Biochemist: The target is a bacterial pyridoxamine 5'-phosphate oxidase family protein: MSLGENVGKIWKLMRDHPTCMMVSRDENGVMRARPMHAIVEEGASELWFYTRLSSGKSDEIGSDGEVCLCFASISETEFVSISGMATLVTDQARIAKNWNTFVDAWFPEGPEGGDAAMIRVEPDHGEYWDGDSSAILAALKMTLASHRDETPDLGENMKVTF

The starting nanobody, numbered sequentially along its chain, is: EVQLQASGGGLVRPGGSLRLSCAASGFTVGKYPMMWVRQAPGKGLEWVSAIAYGTSRTSYADSVKGRFTISRDNAKNTLYLQMNSLKPEDTAVYYCAKPLDPDAPFAIFYWGQGTQVTVSS

A model of the two together, with the target as the first chain:
């Protein structure tokens, strides 16, 4: 798989499983993590998240802005790790871009009420694991039935630079 | 402990109506954005409707707009979905959902037992 195909694959995995843990270092140097939902548009080079300013999550990102985004689908055996830089964005045009009636339910004062904000994450490096569920099941059956010489191909793991 | 119990499903003909209820315990319904989601056979979860916390603003997926009405009774700690003009494509298990963290929009939801809605001739 070419480098461009690996980058495209990692973006597809994130689009398929957009819920992640965002890991950051708080102001005291402690690693913190919280669940976030990524807006991952086709052809994008960055990720976007809605957040509420009153939640204090922007304070937990710390001054250096370094984050790690961890996406996982246990059922599909697919995982993504993204290292990148997070920036708080309060521009009203950007907040409005993805606003819909579903998003509106989380913001009692609406998009212009002062509590809505976005986090932009610009990826630097990534890694993915795309397990083969059929191969994993086959390996478990081999273990239960005992002693085969075959080592199953359980999928792929690839690193990328953005 | 947080519990959500959806009920009121059943078999109904096209054009019919059903009213789903979601009894909640372990939290206050009015303090969270609440929603209905559904899962048709062999498909993923589909968002159906939401009601904002702190207000009575409601929202709907395009596929149900004008036919479904979400509502909440804070005194009974219960969420409702009135479904009118039902179509075969509305056949699904319906779940009510609560966010695990109201400050993490869209990230993770708890949903309890669902209720089956079947729309067929």
């Amino acid at each position: 798989m070419s480098l461009g195909e690996n980058v495209g694959k990692i973006w597809k995995l994130m689009r398929d499983h957009p819920t992640c843990m965002m890991v950051s270092r708080d102001e005291n140097g402690v690693m913190r993590a919280r669940p976030m939902h990524a807006i991952v548009e086709e052809g994008a080079s960055e990720l976007w998240f809605y957040t509420r300013l009153s939640s204090g999550k922007s304070d937990e990102i710390g001054s250096d802005g370094e984050v790690c985004l961890c996406f996982a689908s246990i059922s599909e055996t697919e995982f993504v790790s993204i290292s990148g830089m997070a920036t708080l964005v309060t521009d009203q045009a950007r907040i409005a871009k993805n606003w819909n009636t579903f998003v509106d339910a989380w913001f009692p004062e609406g998009p212009e009420g002062g509590d809505a904000a976005m986090i932009r994450v610009e990826p630097d490096h990534g890694e993915y694991w795309d397990g083969d569920s059929s191969a994993i099941l086959a390996a478990l059956k081999m273990t239960l039935a005992s002693h085969r010489d075959e080592t199953p191909d359980l999928g792929e793991n690839m690193k990328v630079t953005f | 402990e947080v519990q959500l119990q959806a009920s009121g499903g059943g078999l109904v003909r096209p054009g019919g109506s059903l009213r789903l209820s979601c009894a909640a315990s372990g939290f206050t319904v009015g303090k969270y954005p609440m929603m209905w989601v559904r899962q048709a056979p062999g498909k993923g979860l589909e968002w159906v409707s939401a009601i904002a916390y702190g207000t009575s603003r409601t929202s709907y997926a395009d596929s149900v707009k004008g036919r479904f009405t979400i509502s909440r009774d804070n005194a009974k700690n219960t969420l409702y979905l009135q479904m009118n003009s039902l179509k075969p494509e509305d056949t699904a298990v319906y779940y009510c959902a609560k966010p695990l963290d109201p400050d993490a929009p869209f990230a993770i939801f708890y949903w309890g037992q669902g209720t089956q809605v079947t729309v067929s001739s």

Structural biologist: All structures and binding outcomes here are predicted, not measured.

Biochemist: The first round is P33V, in CDR1. Where does it land relative to the start?

Structural biologist: On par in the prediction, so the start remains the current lead. The binder's Pro33 rests against target Ala105 and Trp106, and valine does the same. Either small nonpolar side chain seems to suit this patch.

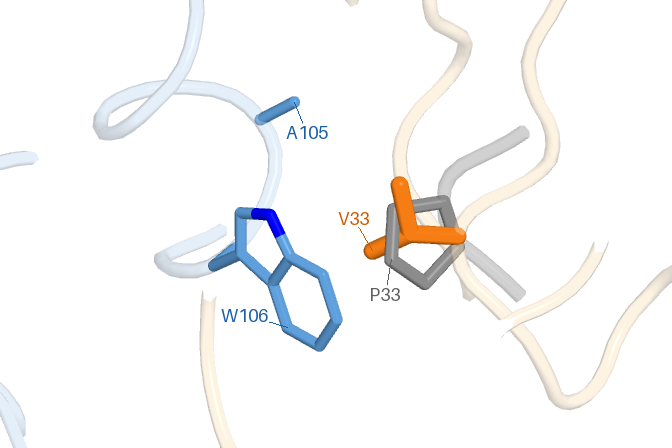
P33V, with the old side chain gray, the new one orange, and target Ala105 and Trp106 blue. Dashes in these pictures mark polar contacts in a single prediction; the text follows the consensus of the predictions, so the two can differ.

Biochemist: Before I put P33G with D103Y on the order sheet, does the pair hurt binding?

Structural biologist: Yes, predicted binding suffers. In the current lead, Asp103 of CDR3 forms a salt bridge with target Arg52, touches Ser55 and hydrogen-bonds to Lys57 through its backbone. Tyrosine removes that charge, while glycine removes Pro33's packing surface. Either could matter, but the variant has no reliable pose to inspect.

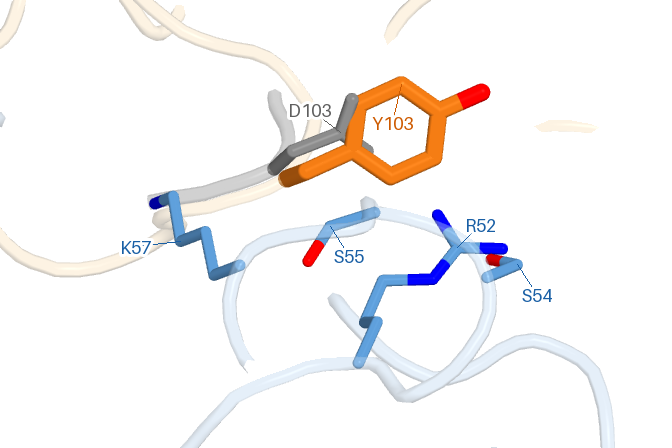
D103Y beside target Arg52, Ser55 and Lys57.

Biochemist: What's the binding outcome of A52Y, R57K and D103S together?

Structural biologist: A predicted reduction. In CDR2, the binder's Ala52 sits against target Ala105, and its Arg57 pairs with target Asp104 while hydrogen-bonding to the backbone of Phe107 and Pro108. The variant cannot be placed with confidence, so I can't separate tyrosine's bulk, lysine's more limited hydrogen bonding and the loss of Asp103's charge.

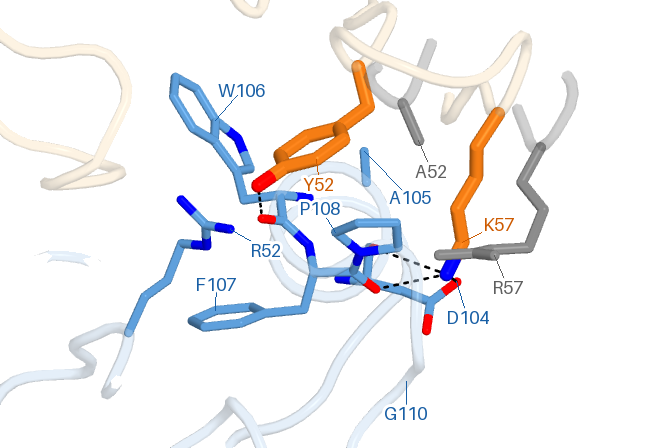
R57K and A52Y near target Asp104, Ala105, Phe107 and Pro108.

Biochemist: Pick the word for binding with Y53I, P99A and I108V: stronger or weaker?

Structural biologist: Neither; it is computed to be about equal, and the changes are not kept. Ile53 in CDR2 meets target Pro108 as tyrosine does. In CDR3, Ala99 preserves proline's contact with target Trp106, while Val108 only grazes target Thr19 and Pro35, where isoleucine packs against Pro35. Contacts added elsewhere, with target Lys57 and Phe102, bring no net gain.

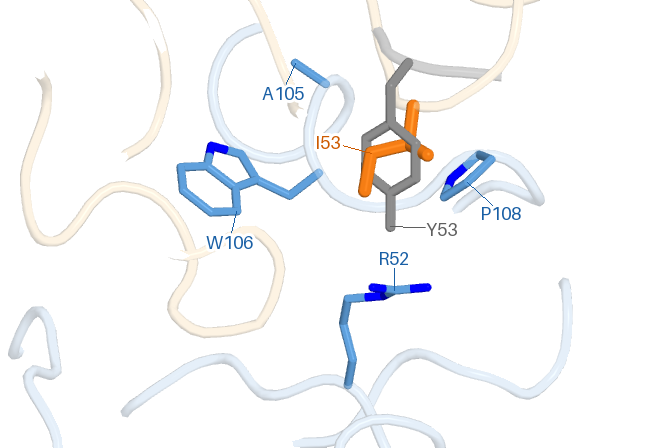
Y53I with target Arg52, Ala105, Trp106 and Pro108.

Biochemist: Is complex formation favoured or disfavoured by D103Y alone?

Structural biologist: Disfavoured, the prediction says, so this change is harmful even without P33G. No dependable pose emerges, but the binder's Asp103 normally sits by target Arg52 and Lys57. I infer that this positive patch prefers a small acid to a bulky neutral ring.

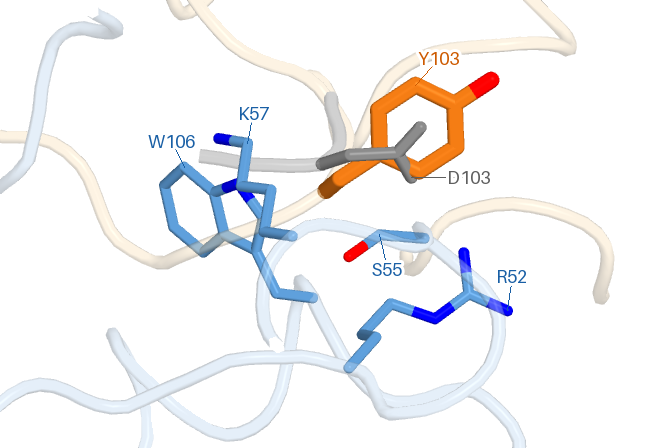
D103Y among target Arg52, Ser55, Lys57 and Trp106.

Biochemist: Which better describes A52Y with S59R: a stronger binder than the current lead, or a weaker one?

Structural biologist: A weaker one, as modelled, so we still hold the starting design. Its Ser59, in CDR2, hydrogen-bonds to the backbone of target Thr101, and its Ala52 touches target Ala105. Large replacements may crowd that stretch, though the new geometry is uncertain and neither change is isolated.

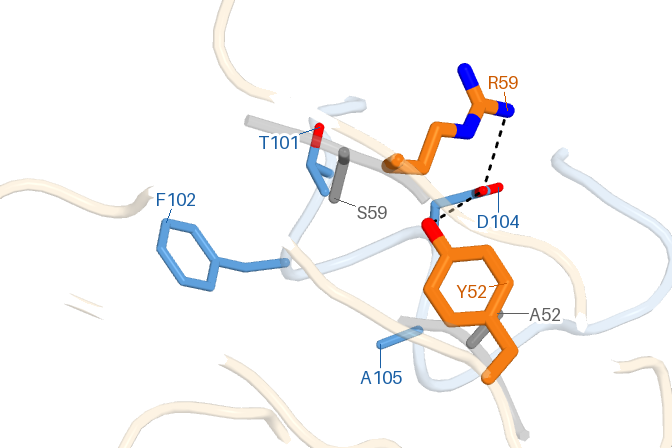
A52Y and S59R facing target Thr101, Phe102, Asp104 and Ala105.

Biochemist: Where does P99A with F106L, both in CDR3, land relative to the current lead?

Structural biologist: Above it in predicted binding, and both changes carry forward. The binder's Phe106 nestles among target His37, Tyr50, Phe102, Val103 and Trp106. Leucine gives up Tyr50 but keeps the others, along with the backbone hydrogen bond to His37. Ala99 still touches target Trp106. Leucine may fit this largely hydrophobic pocket more comfortably, or losing proline may relax the loop; the contacts don't settle it.

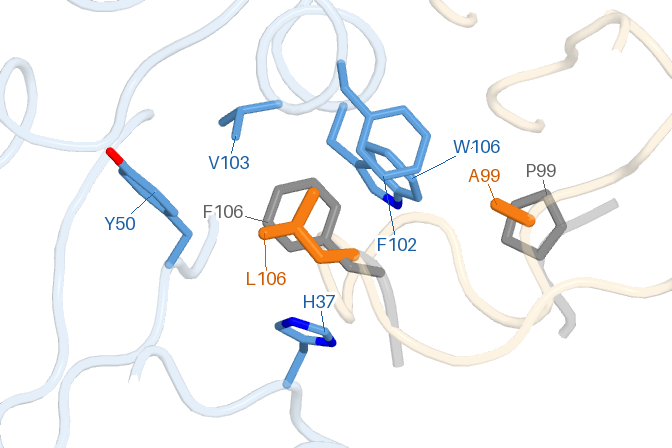
F106L and P99A with target His37, Tyr50, Phe102, Val103 and Trp106.

Biochemist: Before I order P33V with A52S, tell me: does that hurt binding?

Structural biologist: No, it's expected to be essentially neutral, and the current lead stays. Val33 again matches proline's contacts. Ser52 keeps alanine's contact with target Ala105 and adds a hydrogen bond to its backbone. A new hydrogen bond need not pay off, perhaps because both partners must first shed water.

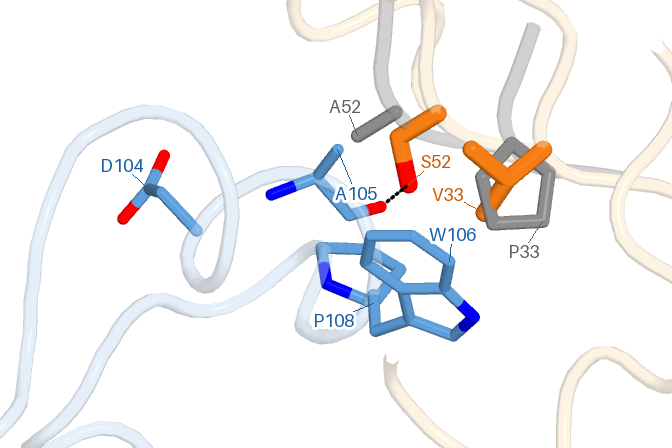
P33V and A52S near target Ala105 and Trp106.

Biochemist: What's the outcome of a round with V29F, P33V and R57Y?

Structural biologist: A reduction in computed binding. Position 29 in CDR1 has no consistent target contact before or after, and P33V is neutral alone. That points toward R57Y: tyrosine hydrogen-bonds to target Asp104, but arginine's salt bridge and its contact with Pro108 disappear. The binder's Tyr53 also leaves Pro108. Lost charge pairing is plausible, though V29F could act indirectly.

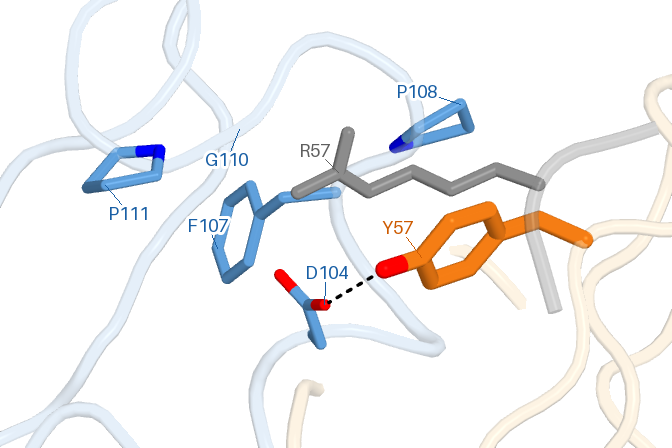
R57Y beside target Asp104, Phe107 and Pro108.

Biochemist: Pick the word for D103E with I108Y: stronger or weaker?

Structural biologist: Weaker, by prediction, and without a trustworthy pose. In the current lead, Asp103 pairs with target Arg52 and lies against Ser55 and Lys57, while Ile108 touches target Thr19. Glutamate keeps the charge, so its extra length may fit poorly, or the bulkier Tyr108 may be responsible.

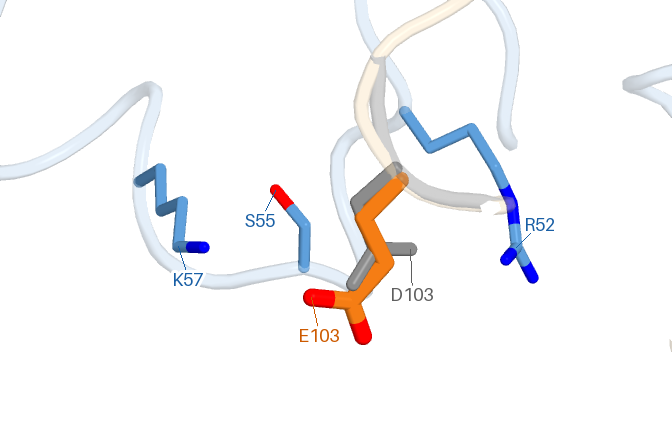
D103E with target Arg52, Ser55 and Lys57.

Biochemist: Is complex formation favoured or disfavoured by Y53F?

Structural biologist: Favoured in the modelling, and this becomes the current lead. The binder's Tyr53 hydrogen-bonds to target Arg52 and leans on Pro108. Phenylalanine loses that bond, keeps Pro108 and gains target Trp106. This change stands alone, so it earns the credit. Without the hydroxyl, the ring probably settles better onto the nonpolar surface.

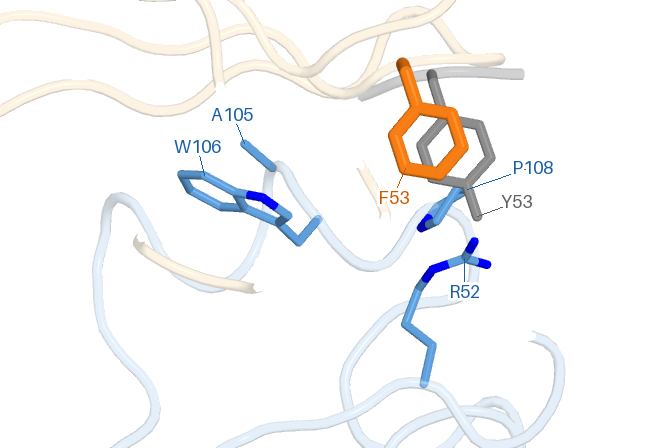
Y53F near target Arg52, Trp106 and Pro108.

Biochemist: Which describes the variant with A50E, F53I and R57K, all in CDR2: a stronger binder or a weaker one?

Structural biologist: A far weaker one, as predicted. The binder's Ala50 only brushes target Ala105, whereas Glu50 presses against Phe102. Ile53 retains target Trp106 and Pro108, Lys57 retains the salt bridge to target Asp104, and both add hydrogen bonds to the target's backbone, so their contacts don't explain the drop. Burying an acid beside an aromatic ring may be costly. Elsewhere, the binder gains some contacts, but its Met35, Ser59 and Leu100 lose others.

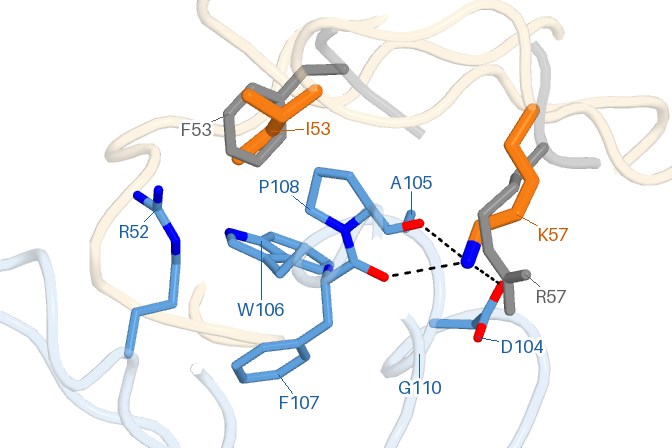
R57K and F53I with target Asp104, Ala105, Trp106 and Pro108.

Biochemist: Where does R57W with D103K land relative to the current lead?

Structural biologist: Far below it in the prediction, with no convincing placement on the target. The changes remove the partners of target Asp104 and Arg52, respectively. Lysine would also bring a positive charge to an already positive patch, so repulsion may compound the loss of salt bridges.

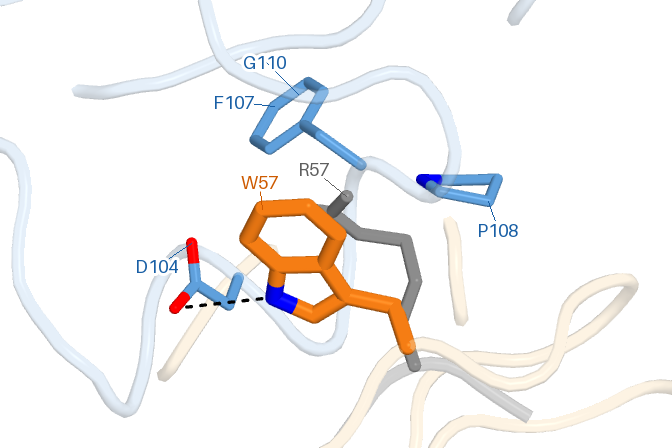
R57W beside target Asp104, Phe107, Pro108 and Gly110.

Biochemist: Before A52S, S59G and I108G go on the order sheet, do they hurt binding?

Structural biologist: No, they are actually predicted to help, and all three carry forward. Ser52 touches target Ala105 as alanine does. Gly59 loses serine's hydrogen bond and scarcely reaches target Thr101, and binder position 108 now has no steady contact as either residue. Elsewhere, the binder's Thr55 gains a hydrogen bond to the backbone of target Pro108, and its Ala107 meets target Pro35 and Met36, although some contacts with Trp106 go. The glycines may let the loops settle differently, but no single change can claim the gain.

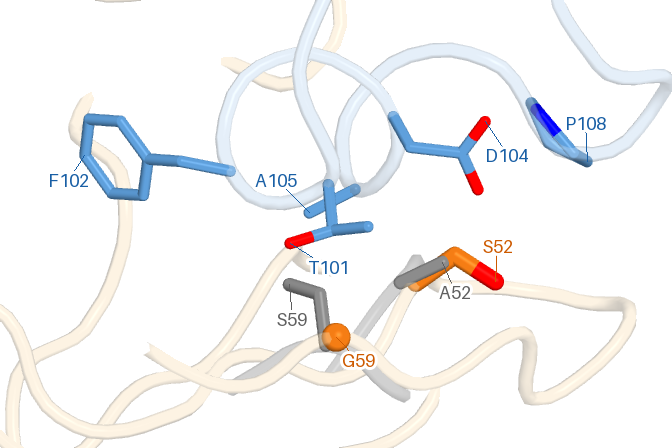
A52S and S59G near target Thr101, Phe102 and Ala105.

Biochemist: What's the binding outcome of T55M with L106A?

Structural biologist: A large predicted reduction. Met55 in CDR2 loses threonine's hydrogen bond and only skims target Pro108. Ala106 touches target Pro35, Met36 and His37, but lacks leucine's contacts with Phe102, Val103 and Trp106 and its backbone bond to His37. Other binder residues lose contact with target Trp106 too. An underfilled pocket is a likely cause, though both changes may contribute.

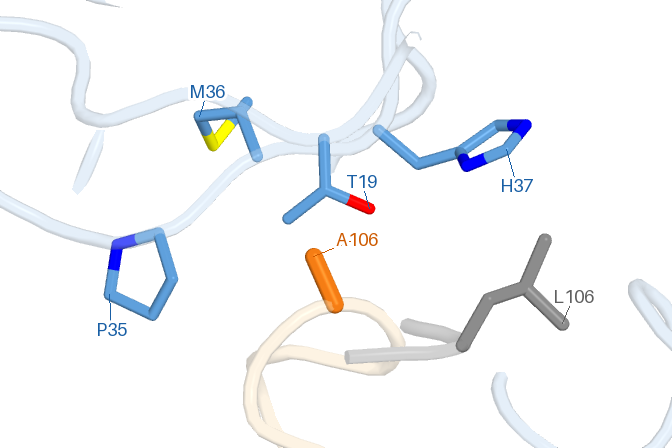
L106A, with the old binder laid onto the new pose, near target Thr19, Pro35, Met36 and His37.

Biochemist: And the word for S52A with F53P: stronger or weaker?

Structural biologist: Much weaker, as computed. Ala52 keeps serine's contact with target Ala105, but the binder's Phe53 spans target Arg52, Trp106 and Pro108, whereas proline hardly reaches Ala105 and Pro108. The binder's Thr55 also loses its hold on Pro108. I suspect proline, which removes the aromatic surface and constrains the backbone, although it isn't tested alone.

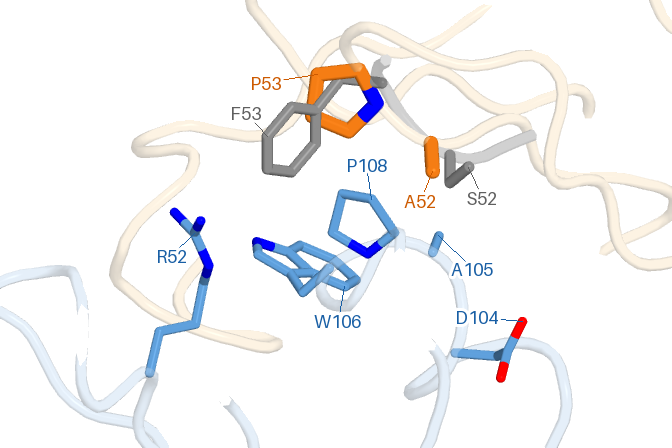
F53P and S52A with target Arg52, Ala105, Trp106 and Pro108.

Biochemist: Which design comes out best overall?

Structural biologist: The one carrying A52S, Y53F, S59G, P99A, F106L and I108G. It is predicted to bind far better than the start, with a confidently modelled interface: EVQLQASGGGLVRPGGSLRLSCAASGFTVGKYPMMWVRQAPGKGLEWVSAISFGTSRTGYADSVKGRFTISRDNAKNTLYLQMNSLKPEDTAVYYCAKALDPDAPLAGFYWGQGTQVTVSS

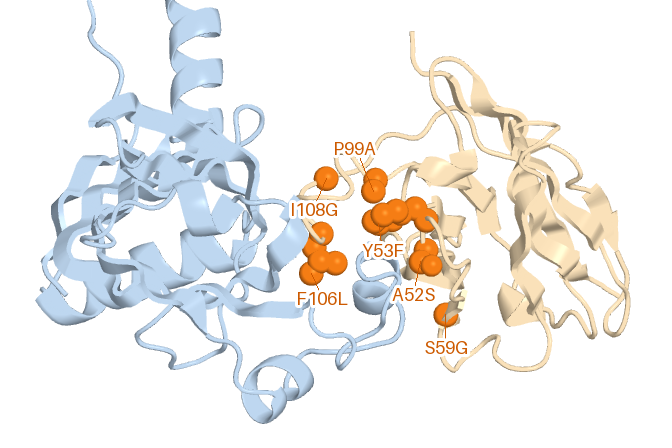
The whole final complex, with the target pale blue, the binder pale orange and side chains that differ from the start as orange spheres.

Biochemist: So what does this target want from a binder?

Structural biologist: The predictions favour a nonpolar centre flanked by matched charges. Binder Pro33, Phe53, Ala99, Pro105, Leu106 and Phe109 gather around target Trp106, while binder Met35 and Trp47 cover target Phe102. Position 53 does best with phenylalanine, and position 106 appears to need a hydrophobic side chain large enough to reach into its pocket, such as leucine.

Around that centre, the favoured design pairs binder Arg57 with target Asp104, binder Asp103 with target Arg52, and binder Asp101 with target Lys57, while Thr55 holds the target's backbone at Pro108. Small residues suit binder positions 52, 59 and 108, and position 33 accepts proline or valine.

The predictions argue against replacing the binder's Asp103 or Arg57, adding bulk at 52 or 59, or placing an acid at 50, proline at 53, methionine at 55 or alanine at 106. Of those warnings, only D103Y rests on a change made alone; the rest are inferred from combinations.